The target is malonate decarboxylase subunit delta from Acidocella.

Target sequence: MEQFQIRIEPARPAPGGRRLASLGVNASGNLELLVERSLPPGEAVFDIATAATGFRDLWEAVISDLCARLPVGGLHFSINDGGARPDVVGLRLMQGAALMEQPA

Starting antibody Fv, numbered sequentially along each chain: VH: QVQLQESGPGLVKPSETLSLTCTVSGGSVSGHFHSWIRQPPGKGLEWIGYIFSLLPPTYNPSLKSRVTISVDTAKNQFSLNLNSVTAADTAVYYCARALEIEIPGDDRINELAVWGQGTPVTVSS VL: DIVMTQSPLSLPVTPGEPASMSCRSSQSLLDDDGNNLLDWYLQKPGQSPQLLIYLASERFSGVSDRFSGSGSGTNFTLKISRVEAEDVGVYYCMQNYLLPRTFGPGTKVDIK

The two are predicted to dock like this:
């Protein structure tokens, strides 16, 4: 089990008004995700607990790619990863951001 | 129906680690936000951090370098460790659980509705 | 961090009369949905804090209608329409808008 944080600043403000969303499960090959709108709008934070040790650089690459394409500023992502592949990670993060875009 | 009870030593020596446990009864520790809050003698409340299930915890930046919050699902507990304590860490420590409240727009907020009784901790040689 | 301030810090009251206290935040607590993420807590002597008001004006379950919250943005008020002896304690505001969550210094309500 490895834990680390990835901070993205600057980040474009995430649209929508939803304050909290969760999805996924912490199971082998999957991840559990909580997203909270609780940071200043110019930054995003990803807190990761992962079963797969030594992949921080891969997480940084996946997250940087996501943030280049999606506005996530103001969102705090808490992730419990059971060893998901990079494409599953990207999908779950995009799903979380999409849930937060829902109108108030 | 959900009840929280703090436990741990009431006296800790300077430079050592303060360790507290909150036992959850009447409900599961999983699927809910749980927090630690402290109150120095005669002073106000300071939020330490929270944790949701087995997800990574979130900490007050003022304490981040010294604090760890964790969950033990088998024991239905969550815990606080605070390293390298000084007299400034003397306080009553509370555990708390959020109640999820639905609000307009199909959204939810979390409010600290359930608190333990508090456990006093003194840091003294 | 959002800094919360409260006034007065000490509020002597007479039973049966109204009481009022205020809370200020260093930045707006109003979200894009029009919700003010401000909570009020009461800590009675020797007890844990208890939630009174959330979203600036919503009474929590079981809280007497003698308590009312108002305000928006950076300025908030808690009122007690008729003070009772059981209202003695310290009233804290807390912002639930950004991390870290922060409390005000409290208003100590006591019988004069």
């Amino acid at each position: 089990m490895e834990q680390f944080q990835i901070r993205i600043e600057p980040a474009r403000p995430a649209p929508g008004g939803r304050r909290l969303a969760s999805l996924g499960v912490n199971a082998s090959g999957n991840l559990e995700l909580l997203v909270e709108r609780s940071l200043p709008p110019g930054e995003a934070v990803f807190d990761i607990a992962t079963a797969a040790t030594g992949f921080r650089d891969l997480w940084e690459a996946v997250i940087s790619d996501l943030c280049a394409r999606l506005p996530v500023g103001g969102l705090h992502f808490s992730i419990n990863d059971g060893g998901a592949r990079p494409d599953v990670v990207g999908l779950r993060l995009m799903q979380g951001a999409a849930l937060m875009e829902q109108p108030a | 129906q959900v009840q929280l009870q703090e436990s741990g030593p009431g006296l800790v020596k300077p430079s050592e680690t303060l360790s507290l446990t909150c036992t959850v009864s009447g409900g599961s520790v999983s699927g809910h936000f749980h927090s630690w809050i402290r109150q120095p003698p005669g002073k106000g409340l300071e939020w330490i951090g929270y944790i949701f299930s087995l997800l990574p915890p979130t900490y007050n930046p003022s304490l981040k370098s010294r604090v760890t919050i964790s969950v033990d699902t088998a024991k239905n507990q969550f815990s606080l460790n605070l390293n390298s304590v000084t007299a400034a860490d003397t306080a009553v420590y509370y555990c708390a659980r959020a109640l999820e409240i639905e609000i307009p727009g199909d959204d939810r907020i979390n409010e600290l509705a359930v608190w333990g009784q508090g456990t006093p901790v003194t840091v003294s040689s | 961090d959002i800094v919360m301030t409260q006034s007065p810090l000490s509020l002597p009251v007479t039973p049966g009369e109204p009481a009022s206290m205020s809370c200020r935040s260093s930045q707006s607590l109003l979200d894009d949905d029009g919700n003010n993420l401000l909570d009020w807590y009461l800590q009675k002597p020797g007890q844990s804090p208890q939630l009174l008001i959330y979203l600036a004006s919503e009474r929590f379950s079981g809280v007497s209608d003698r308590f009312s919250g108002s305000g928006s943005g950076t300025n908030f008020t808690l009122k007690i329409s008729r003070v009772e002896a059981e209202d003695v304690g310290v009233y804290y505001c807390m912002q639930n808008y950004l991390l870290p969550r922060t409390f005000g210094p409290g208003t100590k309500v006591d019988i004069k």

All structures and binding effects here are predictions rather than measurements, and they may be mistaken.

## Heavy-chain D106S

Heavy-chain D106S is predicted to be neutral for binding the target, so the starting design remains the baseline. In CDR-H3, Asp106 hydrogen-bonds to target Arg18 through its own backbone, and serine does the same, which probably explains why the acid is dispensable. Heavy-chain Arg108 no longer sits near the like charge of target Arg18, but this brings no evident gain.

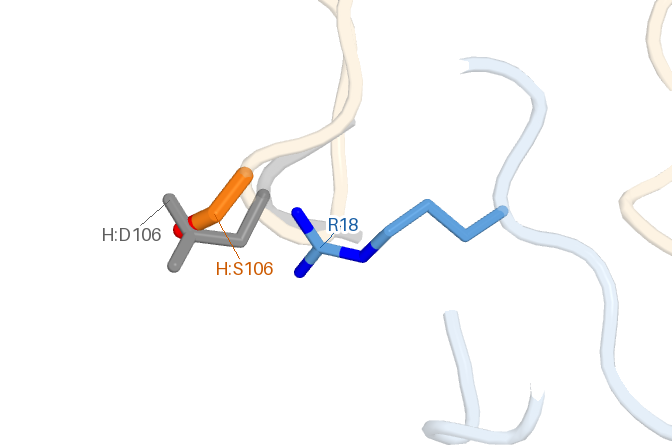
Heavy-chain D106S beside target Arg18, with the old side chain in gray, the new one in orange and target residues in blue. Only one of the repeated predictions is pictured each time, with dashes for its possible hydrogen bonds; some don't hold up in repeat predictions, and the text doesn't count them.

## Heavy-chain L54A

Predicted binding to the target, given heavy-chain L54A, rises. Leu54 in CDR-H2 only grazes target Asn80, whereas alanine forms a backbone hydrogen bond to it. Heavy-chain Tyr50 also settles against target Glu36. The smaller side chain may let the loop lie closer to the target's strands. This candidate becomes the baseline.

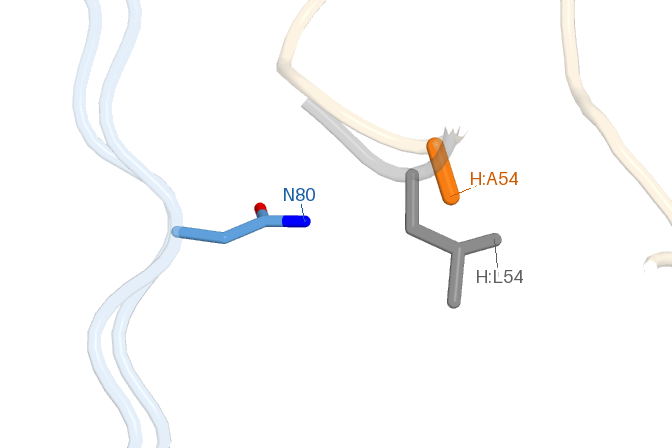
Heavy-chain L54A with target Asn80.

## Heavy-chain P104E and light-chain L98S

In simulations of the complex, the heavy-chain P104E and light-chain L98S variant is predicted to bind far less favorably than the baseline. Before the changes, Pro104 in CDR-H3 brushes target Ala104, and Leu98 in CDR-L3 rests against target Leu39. Afterward, the antibody cannot be placed reliably. Losing proline's rigidity or leucine's hydrophobic contact could be responsible, but the two are not separated. Neither change is kept.

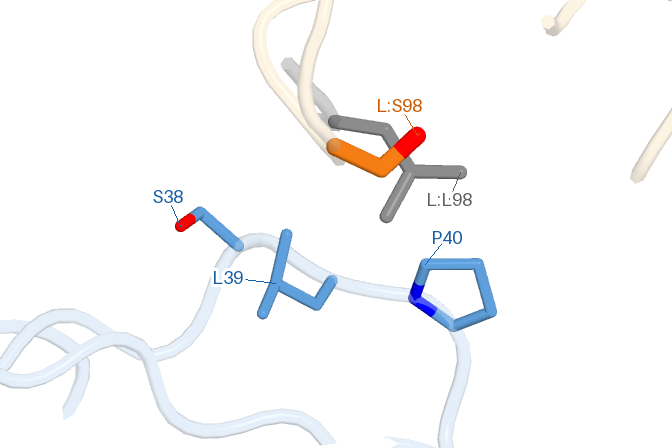
Light-chain L98S with target Ser38, Leu39 and Pro40.

## Heavy-chain P56F

The next change is heavy-chain P56F. Predicted affinity for the target: much worse. Pro56 in CDR-H2 lies across target Asp47, Ile48, Ala49, Ser78 and Ile79. With phenylalanine, no trustworthy binding arrangement emerges, so there are no new contacts to explain the result. The larger ring may not fit with the loop's present neighbors. The baseline keeps proline.

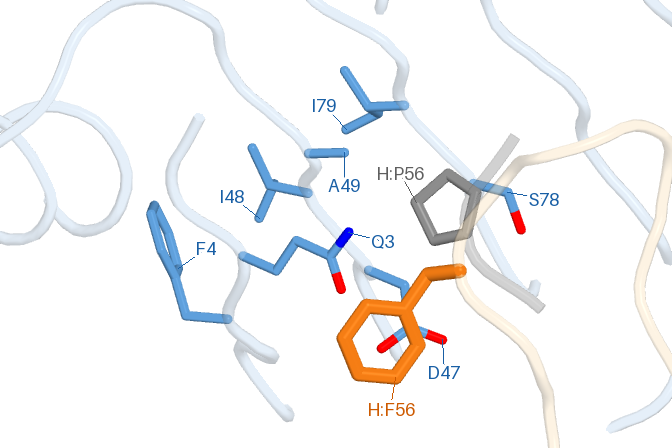
Heavy-chain P56F with target Gln3, Asp47, Ile48, Ala49, Ser78 and Ile79.

## Heavy-chain F33H/F52N

With heavy-chain F33H/F52N, binding to the target rises, per the model. Phe33 in CDR-H1 leans on target Leu20, Leu34 and Glu36, while histidine instead hydrogen-bonds to Glu36. In CDR-H2, Phe52 covers target Leu34, which asparagine hardly reaches.

Elsewhere, heavy-chain Asp107 gains a hydrogen bond to the backbone of target Leu20, and light-chain Leu98 meets target Pro40. The heavy-chain Ala54 bond and the extra packing of Tyr50 are lost. A polar partner plausibly suits the Glu36 carboxylate better than a nonpolar ring does, although neither change is tested alone. Both enter the baseline.

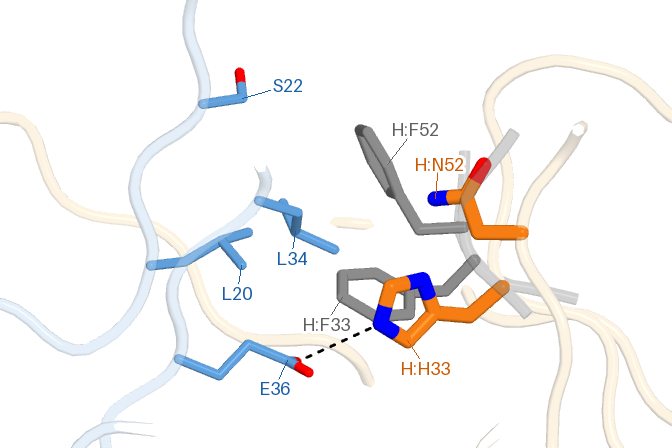
Heavy-chain F33H/F52N with target Leu20, Leu34 and Glu36.

## Heavy-chain D107V/R108F

Heavy-chain D107V/R108F is expected to be highly detrimental to binding, relative to the baseline. Asp107 in CDR-H3 nestles against target Arg18 and Arg19 and hydrogen-bonds to the backbone of Arg19 and Leu20. Its neighbor Arg108 makes only glancing contact.

Neither replacement holds a consistent contact, and heavy-chain Asp106 loses its bond to target Arg18. Valine's side chain cannot accept hydrogen bonds, making the loss of aspartate the likelier cause, though R108F may contribute. The pair is dropped.

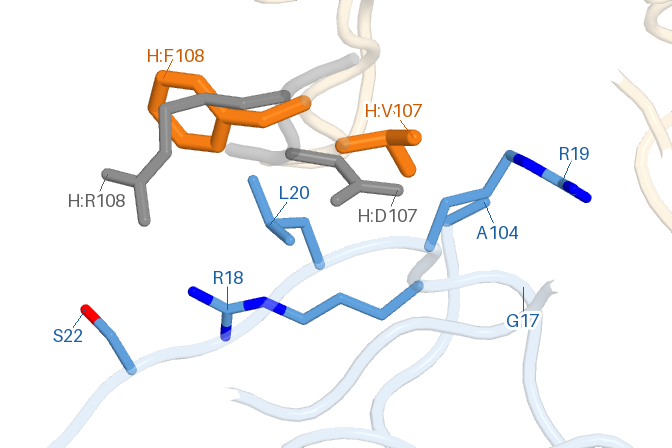
Heavy-chain D107V/R108F with target Arg18, Arg19 and Leu20.

## Heavy-chain P56F with His33 and Asn52

Computed binding to the target, given heavy-chain P56F on the current baseline, rises sharply. Phenylalanine keeps proline's contacts with target Asp47, Ile48, Ala49 and Ser78 and extends to Gln3 and Ile79. Heavy-chain Asn52 now sits against target Leu34 and hydrogen-bonds to Glu36 and Ser78, while heavy-chain Leu55 gives up its packing.

This same change fares badly alongside heavy-chain Phe33 and Phe52. Their smaller, polar replacements may allow CDR-H2 to reseat so that the ring can spread over the strands. This candidate is the new baseline.

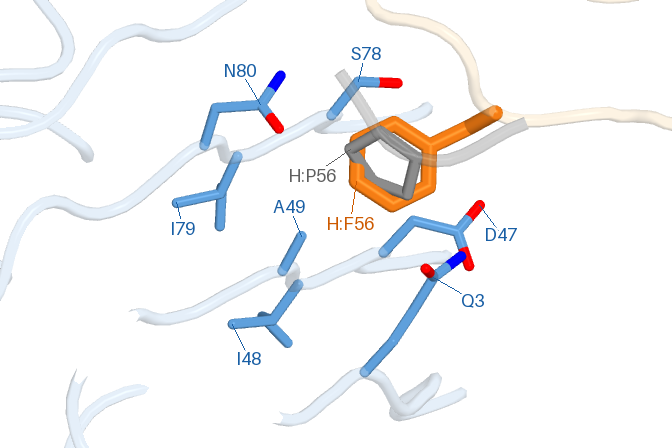
Heavy-chain P56F with target Gln3, Asp47, Ile48, Ala49, Ser78 and Ile79.

## Light-chain D33S/Y97R

The light-chain D33S/Y97R variant is computed to bind about as favorably as the baseline. In CDR-L1, Asp33 touches target Gly17, and serine hydrogen-bonds to that residue's backbone. In CDR-L3, arginine loses the backbone bond from Tyr97 to target Arg19 and only skims the surface. Light-chain Asp31 gains a salt bridge to Arg19, while light-chain Asp32 leaves target Gly16. The gains and losses may cancel, and the baseline stands.

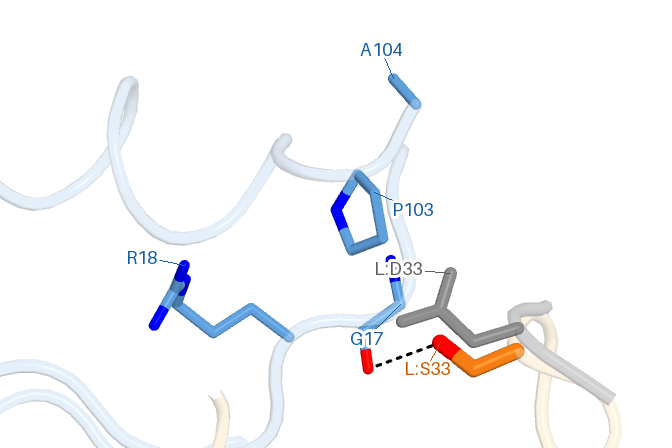
Light-chain D33S with target Gly17, Arg18, Pro103 and Ala104.

## Light-chain D32N/D33F

Next is light-chain D32N/D33F. Predicted affinity for the target: maintained. Asn32 keeps the aspartate's contact with target Gly16 and adds a hydrogen bond to its backbone. Phe33 reaches beyond target Gly17 to Arg18, Pro103 and Ala104. Extra contact with this loop and the target's tail seems to be worth little, perhaps because both are flexible. Neither change is carried forward.

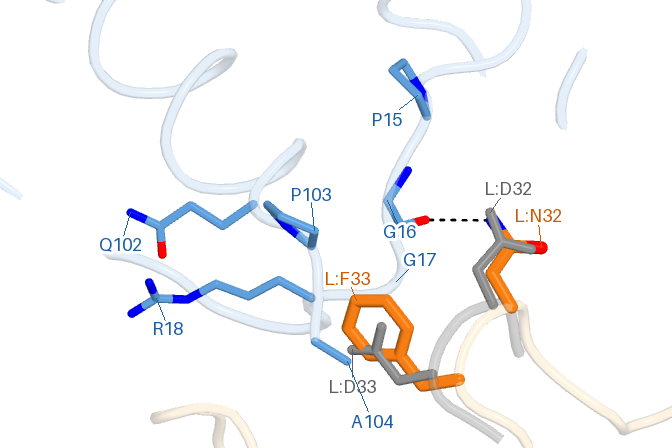
Light-chain D32N/D33F with target Gly16, Gly17, Arg18, Pro103 and Ala104.

## Light-chain L37P

With light-chain L37P, binding to the target holds steady, per the model. Leu37 in CDR-L1 is only just in reach of target Arg19, and proline sits more snugly against it. Light-chain Asp31 forms a salt bridge with that arginine, but light-chain Tyr97 loses its backbone bond to it. This looks like an even exchange, and leucine stays.

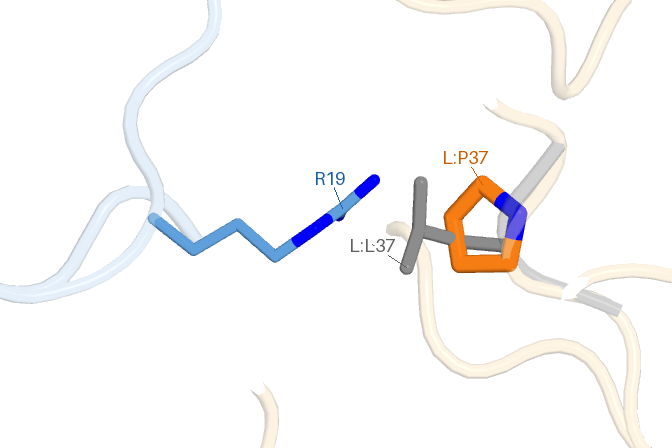
Light-chain L37P with target Arg19.

## Heavy-chain D106E

Heavy-chain D106E is expected to be neutral for binding, relative to the baseline. Glutamate preserves the backbone hydrogen bond to target Arg18, and its longer reach adds no salt bridge. As with serine, the result suggests that the main chain does the work at this CDR-H3 position. Aspartate is retained.

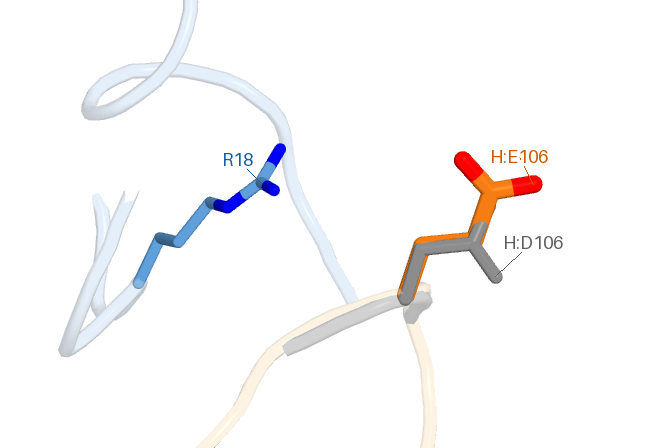
Heavy-chain D106E with target Arg18.

## Light-chain L98F

Modelled binding to the target, given light-chain L98F, stays level. Leu98 contacts target Leu39, and phenylalanine also covers Pro40 and Pro41. Aromatic rings often pair well with prolines, but here leucine may already supply the useful hydrophobic contact. The baseline is unchanged.

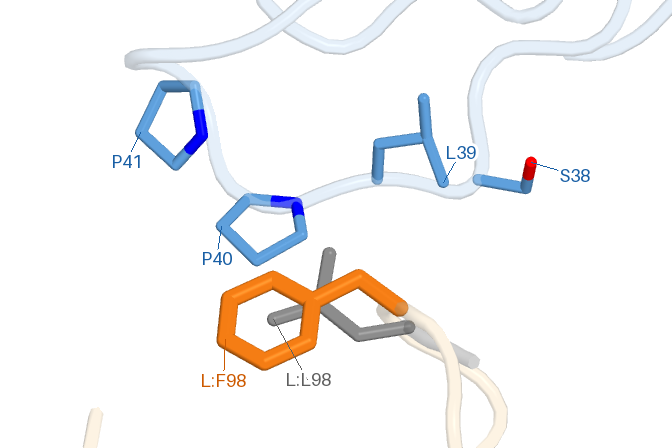
Light-chain L98F with target Leu39, Pro40 and Pro41.

## Heavy-chain R108G/I109T

The heavy-chain R108G/I109T variant is predicted to bind less favorably than the baseline. In the baseline's CDR-H3, Arg108 lies against target Leu20 and Ile109 against target Arg19. Glycine makes no lasting contact, and threonine merely brushes Leu20. Heavy-chain Asp106 and Asp107 also lose contacts with target Arg18. Removing bulk and adding flexibility probably loosens this stretch of the loop, though the blame cannot be divided. Both changes are discarded.

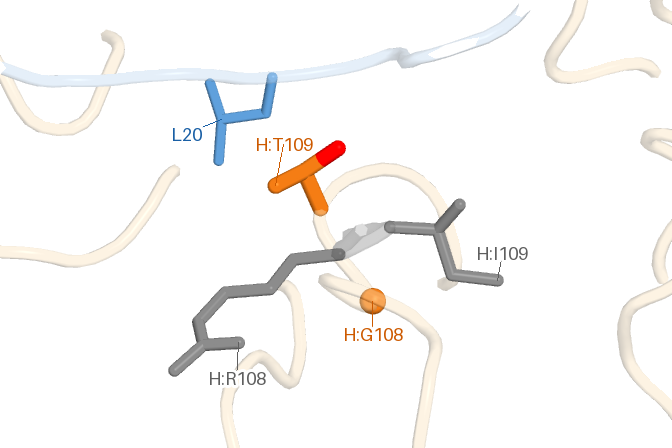
Heavy-chain R108G/I109T near target Leu20, with the old binder laid onto the new pose.

## Light-chain L37W

The next change is light-chain L37W. Predicted affinity for the target: much worse. Where leucine scarcely meets target Arg19, tryptophan presses against both Arg19 and Leu20, and the antibody shifts on the target. Heavy-chain His33 and Tyr50 lose their hydrogen bonds to target Glu36, and heavy-chain Asn52 leaves target Leu34.

New contacts, from heavy-chain Asn52 to target Asp47 and from heavy-chain Phe56 to target Phe4 and Gln5, do not compensate. Since the compact proline is tolerated here, the indole's bulk probably pushes the interface out of register. Leucine remains.

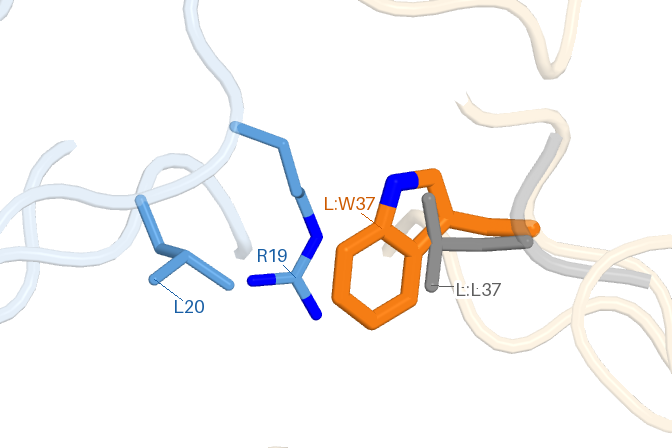
Light-chain L37W with target Arg19 and Leu20, with the old binder laid onto the new pose.

## Heavy-chain F56N and light-chain Y97D

With heavy-chain F56N and light-chain Y97D, binding to the target drops steeply, per the model. Asn56 gives up the ring's broad coverage of the strands, keeping contact with target Asp47 and hydrogen-bonding to Ser78. Asp97 retains the backbone bond to target Arg19 and adds a salt bridge to it. The lost aromatic packing is the more plausible cause, though neither change is isolated. The baseline takes neither.

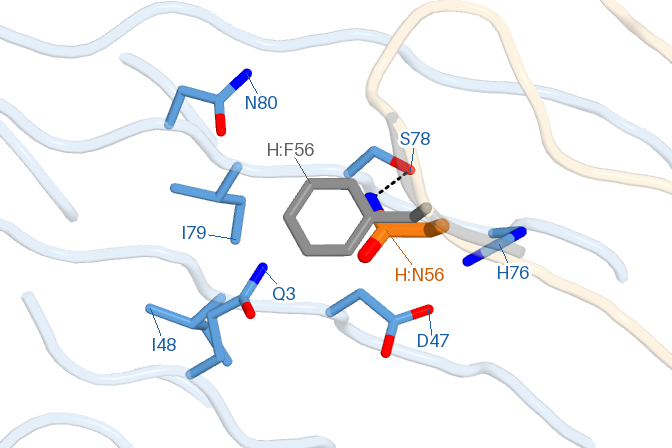
Heavy-chain F56N with target Gln3, Asp47, Ile48, Ser78 and Ile79.

## Light-chain Y97F

Light-chain Y97F is predicted to be neutral for binding the target, compared with the baseline. Phenylalanine makes the same backbone hydrogen bond to target Arg19 as tyrosine, so the hydroxyl appears to contribute little. Tyrosine is kept.

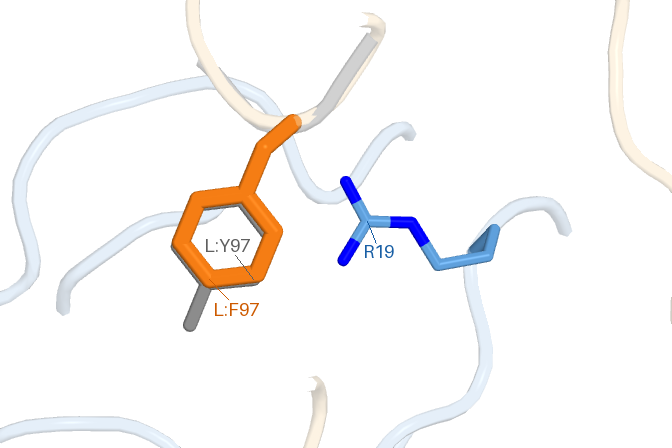
Light-chain Y97F with target Arg19.

## The resulting design

The best design carries heavy-chain F33H/F52N/L54A/P56F and the original light chain. It is predicted to bind far better than the starting antibody, with a confidently modelled interface.

Final sequence: VH: QVQLQESGPGLVKPSETLSLTCTVSGGSVSGHHHSWIRQPPGKGLEWIGYINSALFPTYNPSLKSRVTISVDTAKNQFSLNLNSVTAADTAVYYCARALEIEIPGDDRINELAVWGQGTPVTVSS VL: DIVMTQSPLSLPVTPGEPASMSCRSSQSLLDDDGNNLLDWYLQKPGQSPQLLIYLASERFSGVSDRFSGSGSGTNFTLKISRVEAEDVGVYYCMQNYLLPRTFGPGTKVDIK

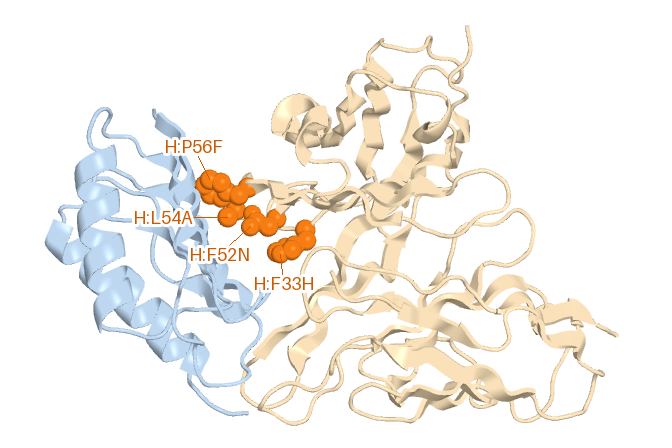
The whole final complex, with the target in pale blue, the binder in pale orange and the side chains that differ from the start as orange spheres.

## What the target wants

On the target's strands, the predictions favor polar partners for Glu36, supplied by heavy-chain His33, Tyr50 and Asn52. They favor a small residue at heavy-chain 54, whose backbone bonds to target Asn80. They also favor phenylalanine at heavy-chain 56, covering target Gln3, Asp47 to Ala49, Ser78 and Ile79, but only once His33 and Asn52 are in place.

Along target Arg18 to Leu20, the predictions favor keeping heavy-chain Asp107 to hydrogen-bond with the backbone, supported by the substantial side chains of Arg108 and Ile109. Heavy-chain 106 bonds through its main chain and accepts serine or either acid. Light-chain Leu99 pairs backbone to backbone with target Ser38, and light-chain 98 suits leucine or phenylalanine against target Leu39.

The predictions argue against tryptophan at light-chain 37, and against making heavy-chain 107 and 108 hydrophobic or shrinking 108 and 109. They also disfavor heavy-chain P104E with light-chain L98S, and heavy-chain F56N with light-chain Y97D. Added light-chain contacts at the rim bring no predicted gain, so preserving the heavy chain's fit around target Glu36 and the neighboring strands takes priority.